Target, an amidase from Clostridia (possibly a single domain of it): MTIIINFEYNVVMNKYDRISAINYAQKYALSPNPNFYHFGGIGGDCTNFISQCLLAGGCNMQYSSNGWYYNSSYDRSPSWTSVSELHNFLLNNKKSGPHGEIISLNSLEIGDIIQLKQNTSRFNHTVIITKIQNGEIYVCAHSNDALHRKLSTYNFIELIPIHIIKIP

Starting design, a 67-residue minibinder: MTFDEFFEKEGMSRRSRAIFFAFFELLKRYRGDWRMRRRILKRADRLLGEPAAAYLSELIQEDDENQ

Predicted starting complex, target first:
């Protein structure tokens, strides 16, 4: 009994909690969390919002020069708020925190993310999958704020489907 | 958002705008120096307020990405 309970506890604590991530995403998609700065200046809030979702999913911050962390609106890693820097961090991270793997779009799950290139020279938007129904993918995002918006309604040139894994 | 739009939104004086630009040039000088930039932004927060420090942090991050 105790050994089995400890094993299940370790699995729950060591895996990316997709339900907690999407519950966070749905709660704050249209009403920003006041514990985090809402970036409206240059790049908007899209990546800051996604980072909050990953954190809510139990991913640990990584406090290093090339890490992934948020202490304040001006004391945070570039990866916390930048589409390209989050991409680079996720794909290369081997330490405690979120890790990302590019897989086919049809293999993604709720809590996974998609990066979009929307009529620009670079990828400029990141969204989180919160519902998959009848082959349709629905997302939450900031800037422009979206709650369960169909992926098919976005205008984009390219997308990068990223499967999220927690490294404990 | 342009500098002028931000300054109008925040009601920044001519003096505060000059201080803001001084901070931005200082941040550029310390490219790659994460600890020094954190200290600079903390001082910008104290002198100009959090919205200015946050906007400076966004500006310098975008400047770095364009290098």

The site on the target is mostly loop. One side is formed by Tyr37, Phe39 and the glycine-rich stretch from Gly41 to Gly44, which includes Ile42. Another is the run from Ser73 to Arg76, which includes Tyr74. Helical residues between Pro78 and Glu85 continue the surface, with Arg122 nearby. The binder meets all this mainly with its third and fourth helices.

All structures and binding effects here come from computation, and none has been measured. Each step mutates the parent, meaning the best design so far, and is compared with it.

Is Trp34Tyr/Glu50Ile better than the parent, worse, or a tie? Worse, by prediction. The binder's Trp34, on helix 3, lies against the target's Tyr69 and hydrogen-bonds to it, whereas the smaller tyrosine touches Ser65 instead. On helix 4, Glu50 rests against the target's Tyr37 and Ser73 and hydrogen-bonds to the serine. Isoleucine keeps the Tyr37 contact but has no polar group to offer Ser73. Both positions give up a hydrogen bond, so either could be responsible.

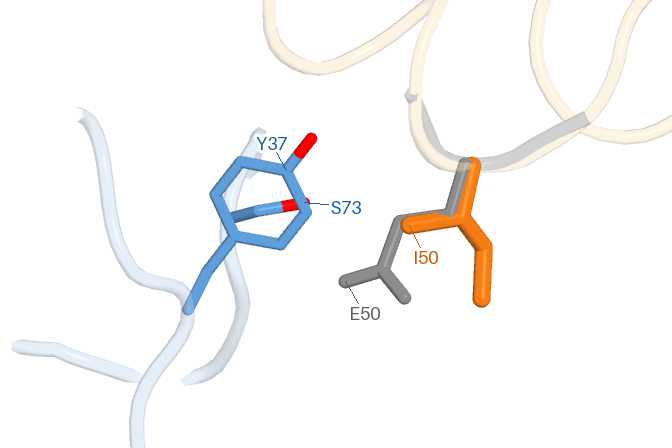
Glu50Ile beside the target's Tyr37 and Ser73, with the old side chain in gray, the new one in orange and target residues in blue. Only one of the repeated predictions is pictured each time, with dashes for its possible hydrogen bonds; the description keeps to bonds found in a majority of the models.

Does Ala54Tyr/Tyr55Met bind more tightly than the parent? No, predicted binding is much weaker. In the parent, these helix 4 neighbors touch different parts of the site: Ala54 meets the target's Tyr37, and Tyr55 covers Gly41 and Ile42. The variant cannot be placed reliably on the target. A tyrosine may not fit where a methyl group sat, and flexible methionine may be a poor substitute for a flat ring.

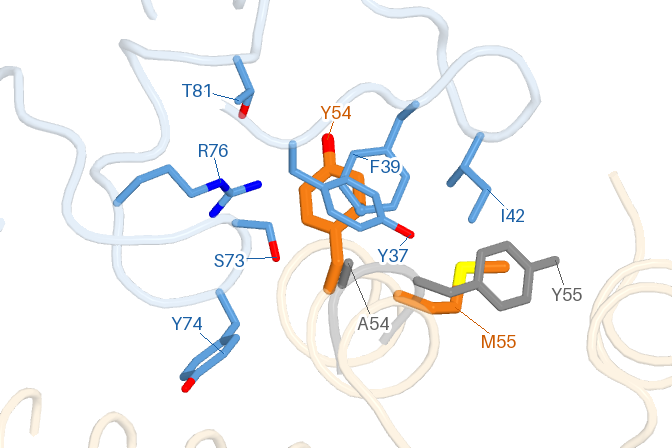
Ala54Tyr/Tyr55Met among target residues including Tyr37, Phe39, Ile42 and Tyr74.

If you were thinking of ordering Trp34Leu/Asp45Val, should you expect better or worse binding? Worse; predicted binding drops. Leu34, like tyrosine before it, trades the target's Tyr69 for Ser65. Val45 still touches the target's Tyr74 but cannot make the hydrogen bond that Asp45 does. The binder's Ala53 and Ser57 also lose their packing against that ring, and a new salt bridge from the binder's Arg38 to Asp75 does not make up the difference.

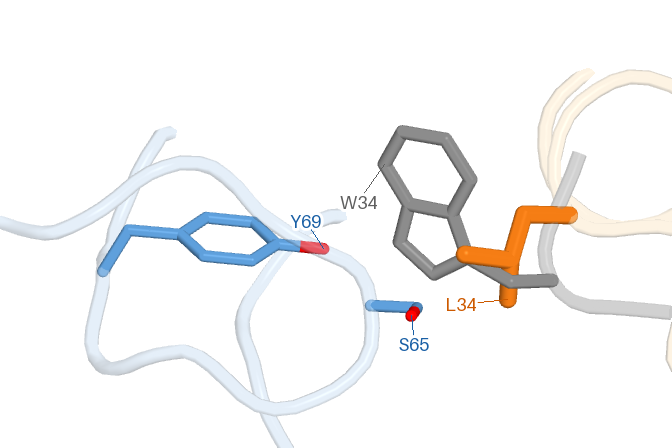
Trp34Leu with the target's Ser65 and Tyr69.

Is Arg38Asp/Glu62Lys a stronger binder than the parent, or a weaker one? A far weaker one, as modelled. Arg38 on helix 3 lies against the target's Asp75, so an aspartate there puts negative charge next to negative charge. On helix 4, Glu62 leans on the target's Ile42, while lysine only grazes Ile42 and Gly43. The binder's Ser57 and Glu58 also lose hydrogen bonds to the target backbone. Repulsion is a plausible cause, though the two charge reversals are not tested apart.

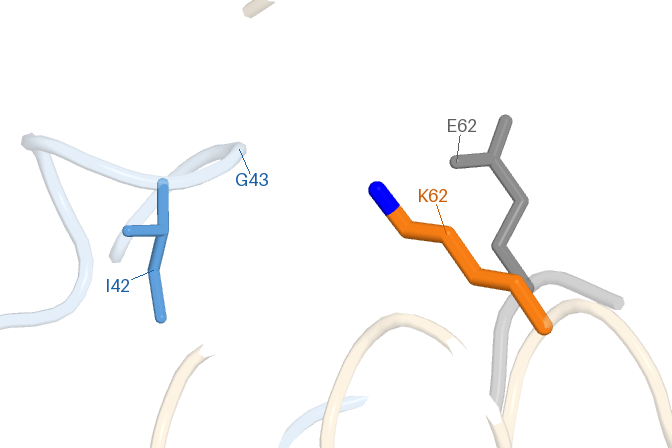
Glu62Lys near the target's Ile42 and Gly43.

Does Leu41Val weaken the binder? Yes, the prediction is much weaker binding. Leucine and valine both reach from helix 3 to the target's Tyr74, and the only contact lost is elsewhere, between the binder's Tyr55 and Ile42. That hardly explains so large a drop. Valine is shorter and less at home in a helix, so it may cover the ring less well or unsettle the helix.

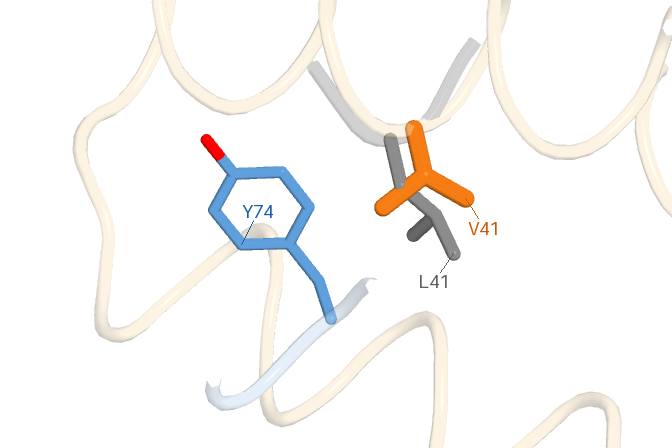
Leu41Val next to the target's Tyr74.

Would Glu50Arg/Glu62Asp compromise the hold on the target? Very likely, and the computed loss is large. No dependable binding arrangement emerges. Arginine replaces the acid that hydrogen-bonds to the target's Ser73 with a longer, positive side chain, while aspartate shortens the one that touches Ile42. Either change could loosen helix 4.

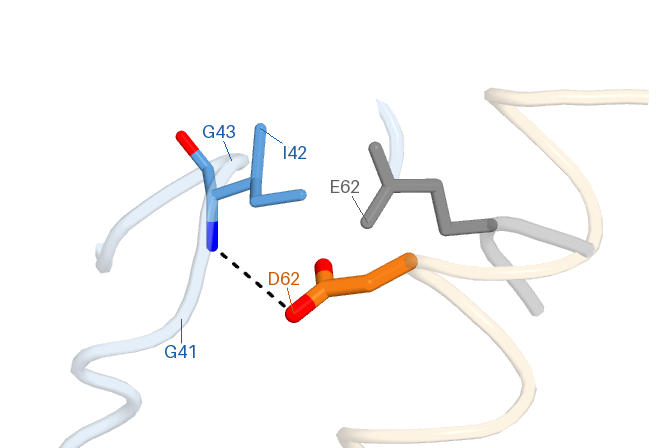
Glu62Asp alongside the target's Gly41, Ile42 and Gly43.

Does Ala53His come out better, worse or level? Far worse, by prediction. Ala53, on helix 4, sits directly against the target's Tyr74, and with histidine in its place the binder has no clear position on the target. The likely reason is space: a gap that suits a methyl group may not take an imidazole ring.

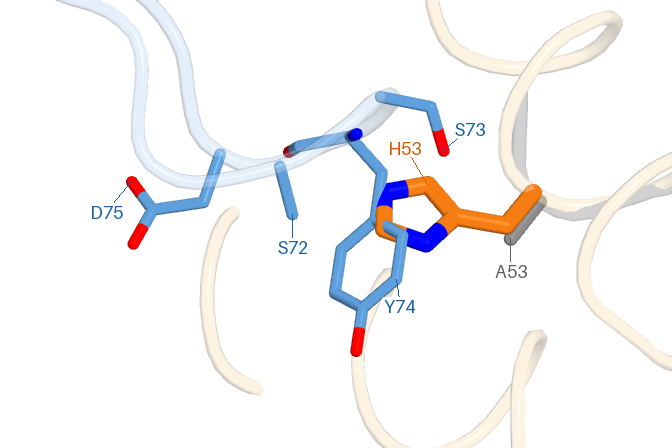
Ala53His, laid onto the parent's pose, with the target's Ser72, Ser73, Tyr74 and Asp75.

Is the Leu41Arg variant a tighter binder than the parent? No, it is expected to bind much more weakly. The leucine gives the target's Tyr74 a nonpolar partner, and the arginine variant yields no trustworthy complex. Taken with the valine result, this suggests that the position needs leucine's shape as well as its hydrophobicity.

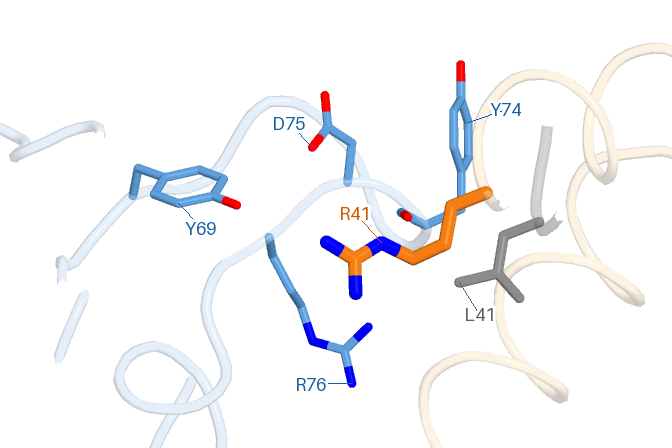
Leu41Arg with the target's Tyr69, Tyr74, Asp75 and Arg76.

Suppose Leu41Lys/Glu50Lys is up for ordering: would it bind better or worse? Much worse, according to the prediction, which again leaves the binder's placement uncertain. One lysine replaces the leucine against the target's Tyr74, and the other replaces the glutamate at Tyr37 and Ser73. The result echoes the arginine variants at both positions, although it cannot show how much each lysine costs.

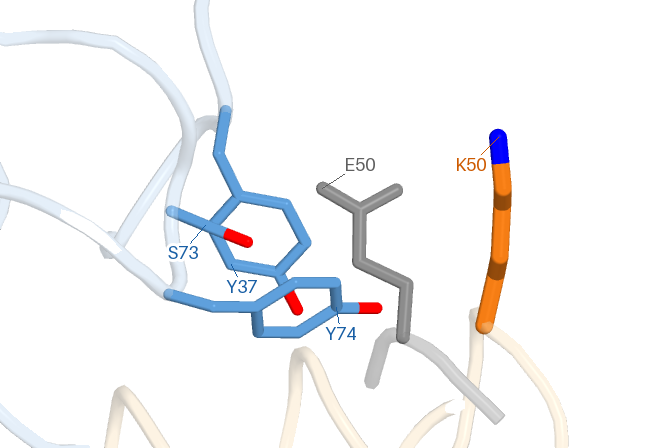
Glu50Lys near the target's Tyr37, Ser73 and Tyr74.

Which describes Glu58Asp/Glu65Asp, stronger or weaker? Weaker in the calculation, by a wide margin. Both helix 4 mutations keep the charge and remove one methylene. Glu58 touches the target's Phe39, Gly41 and Ile42 and hydrogen-bonds to the Ile42 backbone. Of those partners Asp58 keeps only Phe39, though it adds a salt bridge to Arg76. Glu65 hydrogen-bonds to the target's Ser82 and pairs with Arg122, while Asp65 loses both and stays near the like-charged Glu85. Reach appears to matter here.

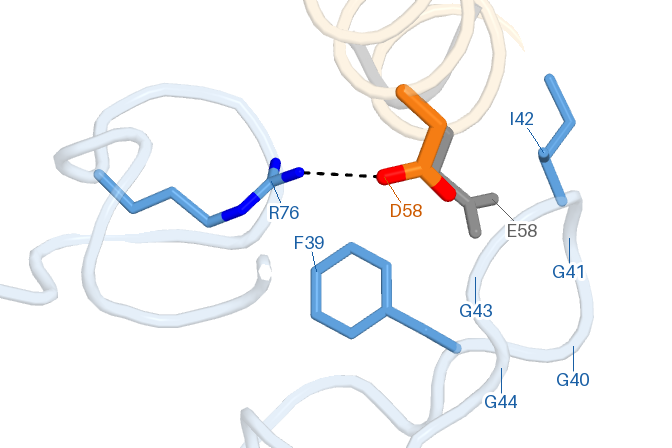
Glu58Asp with the target's Phe39 to Gly44 loop and Arg76.

Does Glu58Asp by itself make a weaker binder? Yes, predicted binding falls, though less than with the pair. Asp58 again keeps the target's Phe39 and bridges to Arg76 while letting go of Gly41 and Ile42, and the binder's Ser57 loses its hydrogen bond to the Ser73 backbone. The salt bridge seems worth less than contact with the glycine-rich loop. The comparison also implies that Glu65Asp added a cost of its own in the previous step.

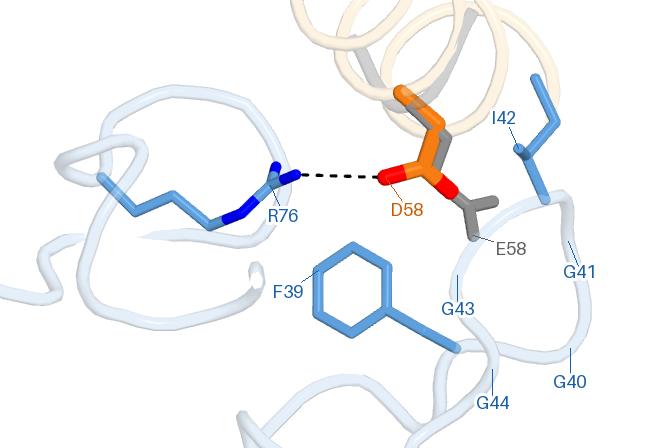
Glu58Asp alone, shown with the target's Phe39, Gly41, Ile42 and Arg76.

Is Ala54Gly likely to loosen the binder's grip? Yes, the modelled grip is far weaker. Without its methyl group, position 54 leaves the target's Tyr37 and only brushes Ser73 and Tyr74, and the neighboring binder residue Tyr55 loses Ile42. Glycine also tends to destabilize helices. Since the variant with tyrosine here fared badly too, the position probably needs a small side chain that still fills the gap.

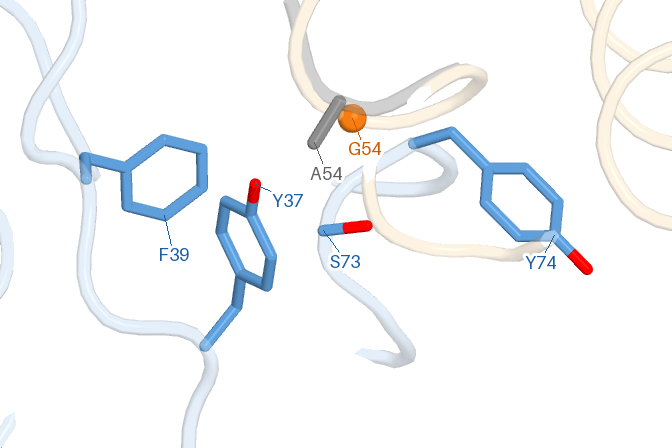
Ala54Gly amid the target's Tyr37, Phe39, Ser73 and Tyr74.

Better, worse or a tie for Glu58Arg? Better, by prediction, and it becomes the new parent. Arginine keeps the contact with the target's Phe39, gives up Gly41 and Ile42, and settles against Gly43 and Thr81. It hydrogen-bonds to the backbone of Gly43, Gly44 and Thr81. Meanwhile the binder's Phe6 picks up a contact with Ile42 as its Leu59 loses one.

A guanidinium group on a long side chain is well suited to donating hydrogen bonds to backbone carbonyls, which glycine-rich loops tend to leave accessible. That apparently outweighs having the target's positive Arg76 close by. Charge alone would have favored aspartate, so the three residues seen here are better explained by reach and backbone bonding.

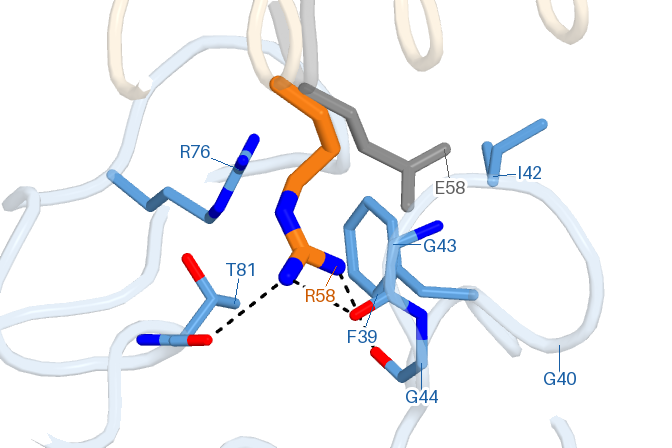
Glu58Arg with the target's Phe39, Gly43, Gly44, Arg76 and Thr81.

Does adding Gln61His to this new parent tighten binding? No, computed binding is far weaker. Gln61, one helical turn beyond Arg58, lies against the target's Pro78 and hydrogen-bonds to its backbone. The histidine variant gives no convincing complex. A shorter, stiffer ring may be unable to put a polar group where the glutamine's amide goes.

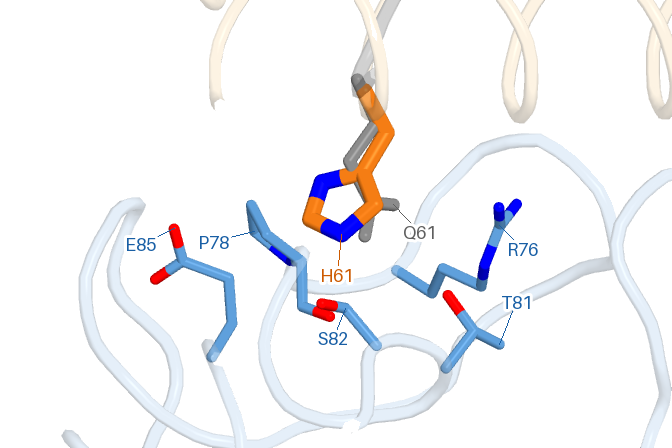
Gln61His, laid onto the parent's pose, with the target's Arg76, Pro78, Thr81, Ser82 and Glu85.

If you ordered Glu50Phe, would you expect better or worse binding than the parent's? Much worse, on the prediction. Phenylalanine keeps the contacts with the target's Tyr37 and Ser73 and even adds Tyr74, but it cannot hydrogen-bond to Ser73. This step isolates position 50, and it fits the earlier variants with isoleucine, arginine and lysine there. The glutamate's ability to accept a hydrogen bond seems to count for more than extra nonpolar contact.

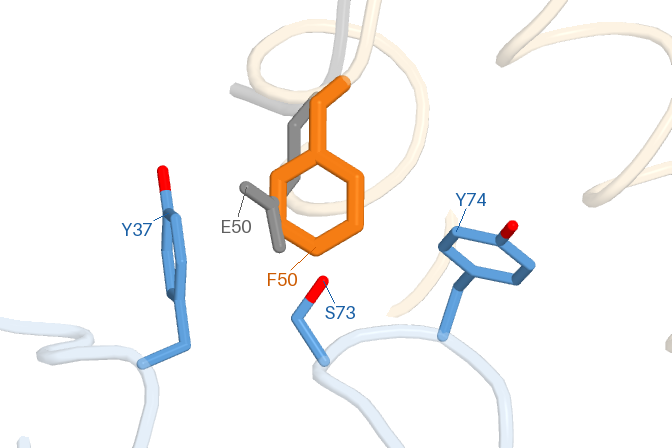
Glu50Phe against the target's Tyr37, Ser73 and Tyr74.

Is Arg39Ala/Arg43Ala the stronger binder or the weaker one? Stronger than the parent, as predicted, so both mutations are kept. These helix 3 positions make no lasting contact with the target before or after. The one addition is a backbone-to-backbone hydrogen bond between the binder's Met1 and the target's Gly41, so the contacts explain little. Alanine favors helices, and removing two charges from an arginine-rich helix may steady it, but that is an inference, and neither mutation is tested alone.

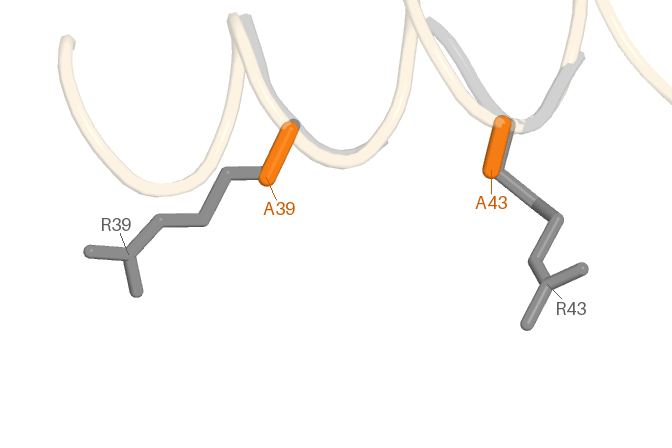
Arg39Ala/Arg43Ala, with no target residue near enough to be drawn.

The best design overall carries Arg39Ala/Arg43Ala/Glu58Arg. It is predicted to bind far better than the start, with a confidently modelled interface.

Final design: MTFDEFFEKEGMSRRSRAIFFAFFELLKRYRGDWRMRRAILKAADRLLGEPAAAYLSRLIQEDDENQ

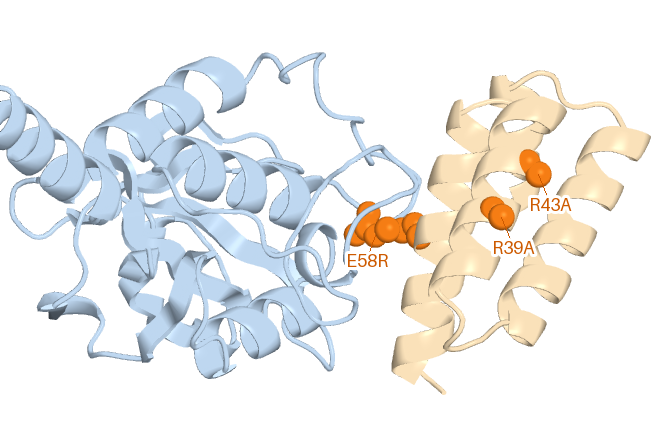
The final complex, with the target in pale blue, the binder in pale orange and the side chains that differ from the start as orange spheres.

For this target, the predictions favor a close fit around its Tyr74 and Tyr37. On the binder, that means leucine at 41 and alanines at 53 and 54, supported by Asp45 hydrogen-bonding to Tyr74 and Glu50 to Ser73. Ser57, which is never mutated, also bonds to Ser73 and Arg76. Along the rest of helix 4 they favor long polar side chains: arginine at 58 for the backbone of the target's Gly43, Gly44 and Thr81, glutamine at 61 beside Pro78, and glutamate at 65 to reach Ser82. The evidence for keeping the binder's Trp34, Arg38, Asp45 and Tyr55 is softer, since each is changed only in pairs. Away from the interface, alanines at 39 and 43 help when introduced together.

The predictions argue against bulk at 53 and probably 54, glycine at 54, a shorter or charged residue at 41, a nonpolar or positive one at 50, histidine at 61, and shortening 58 or 65 to aspartate. An acid facing the target's Asp75 also looks unwise. A new salt bridge or extra packing is no guarantee of a gain here, and the one predicted improvement made at the interface comes from a side chain that reaches the target's backbone.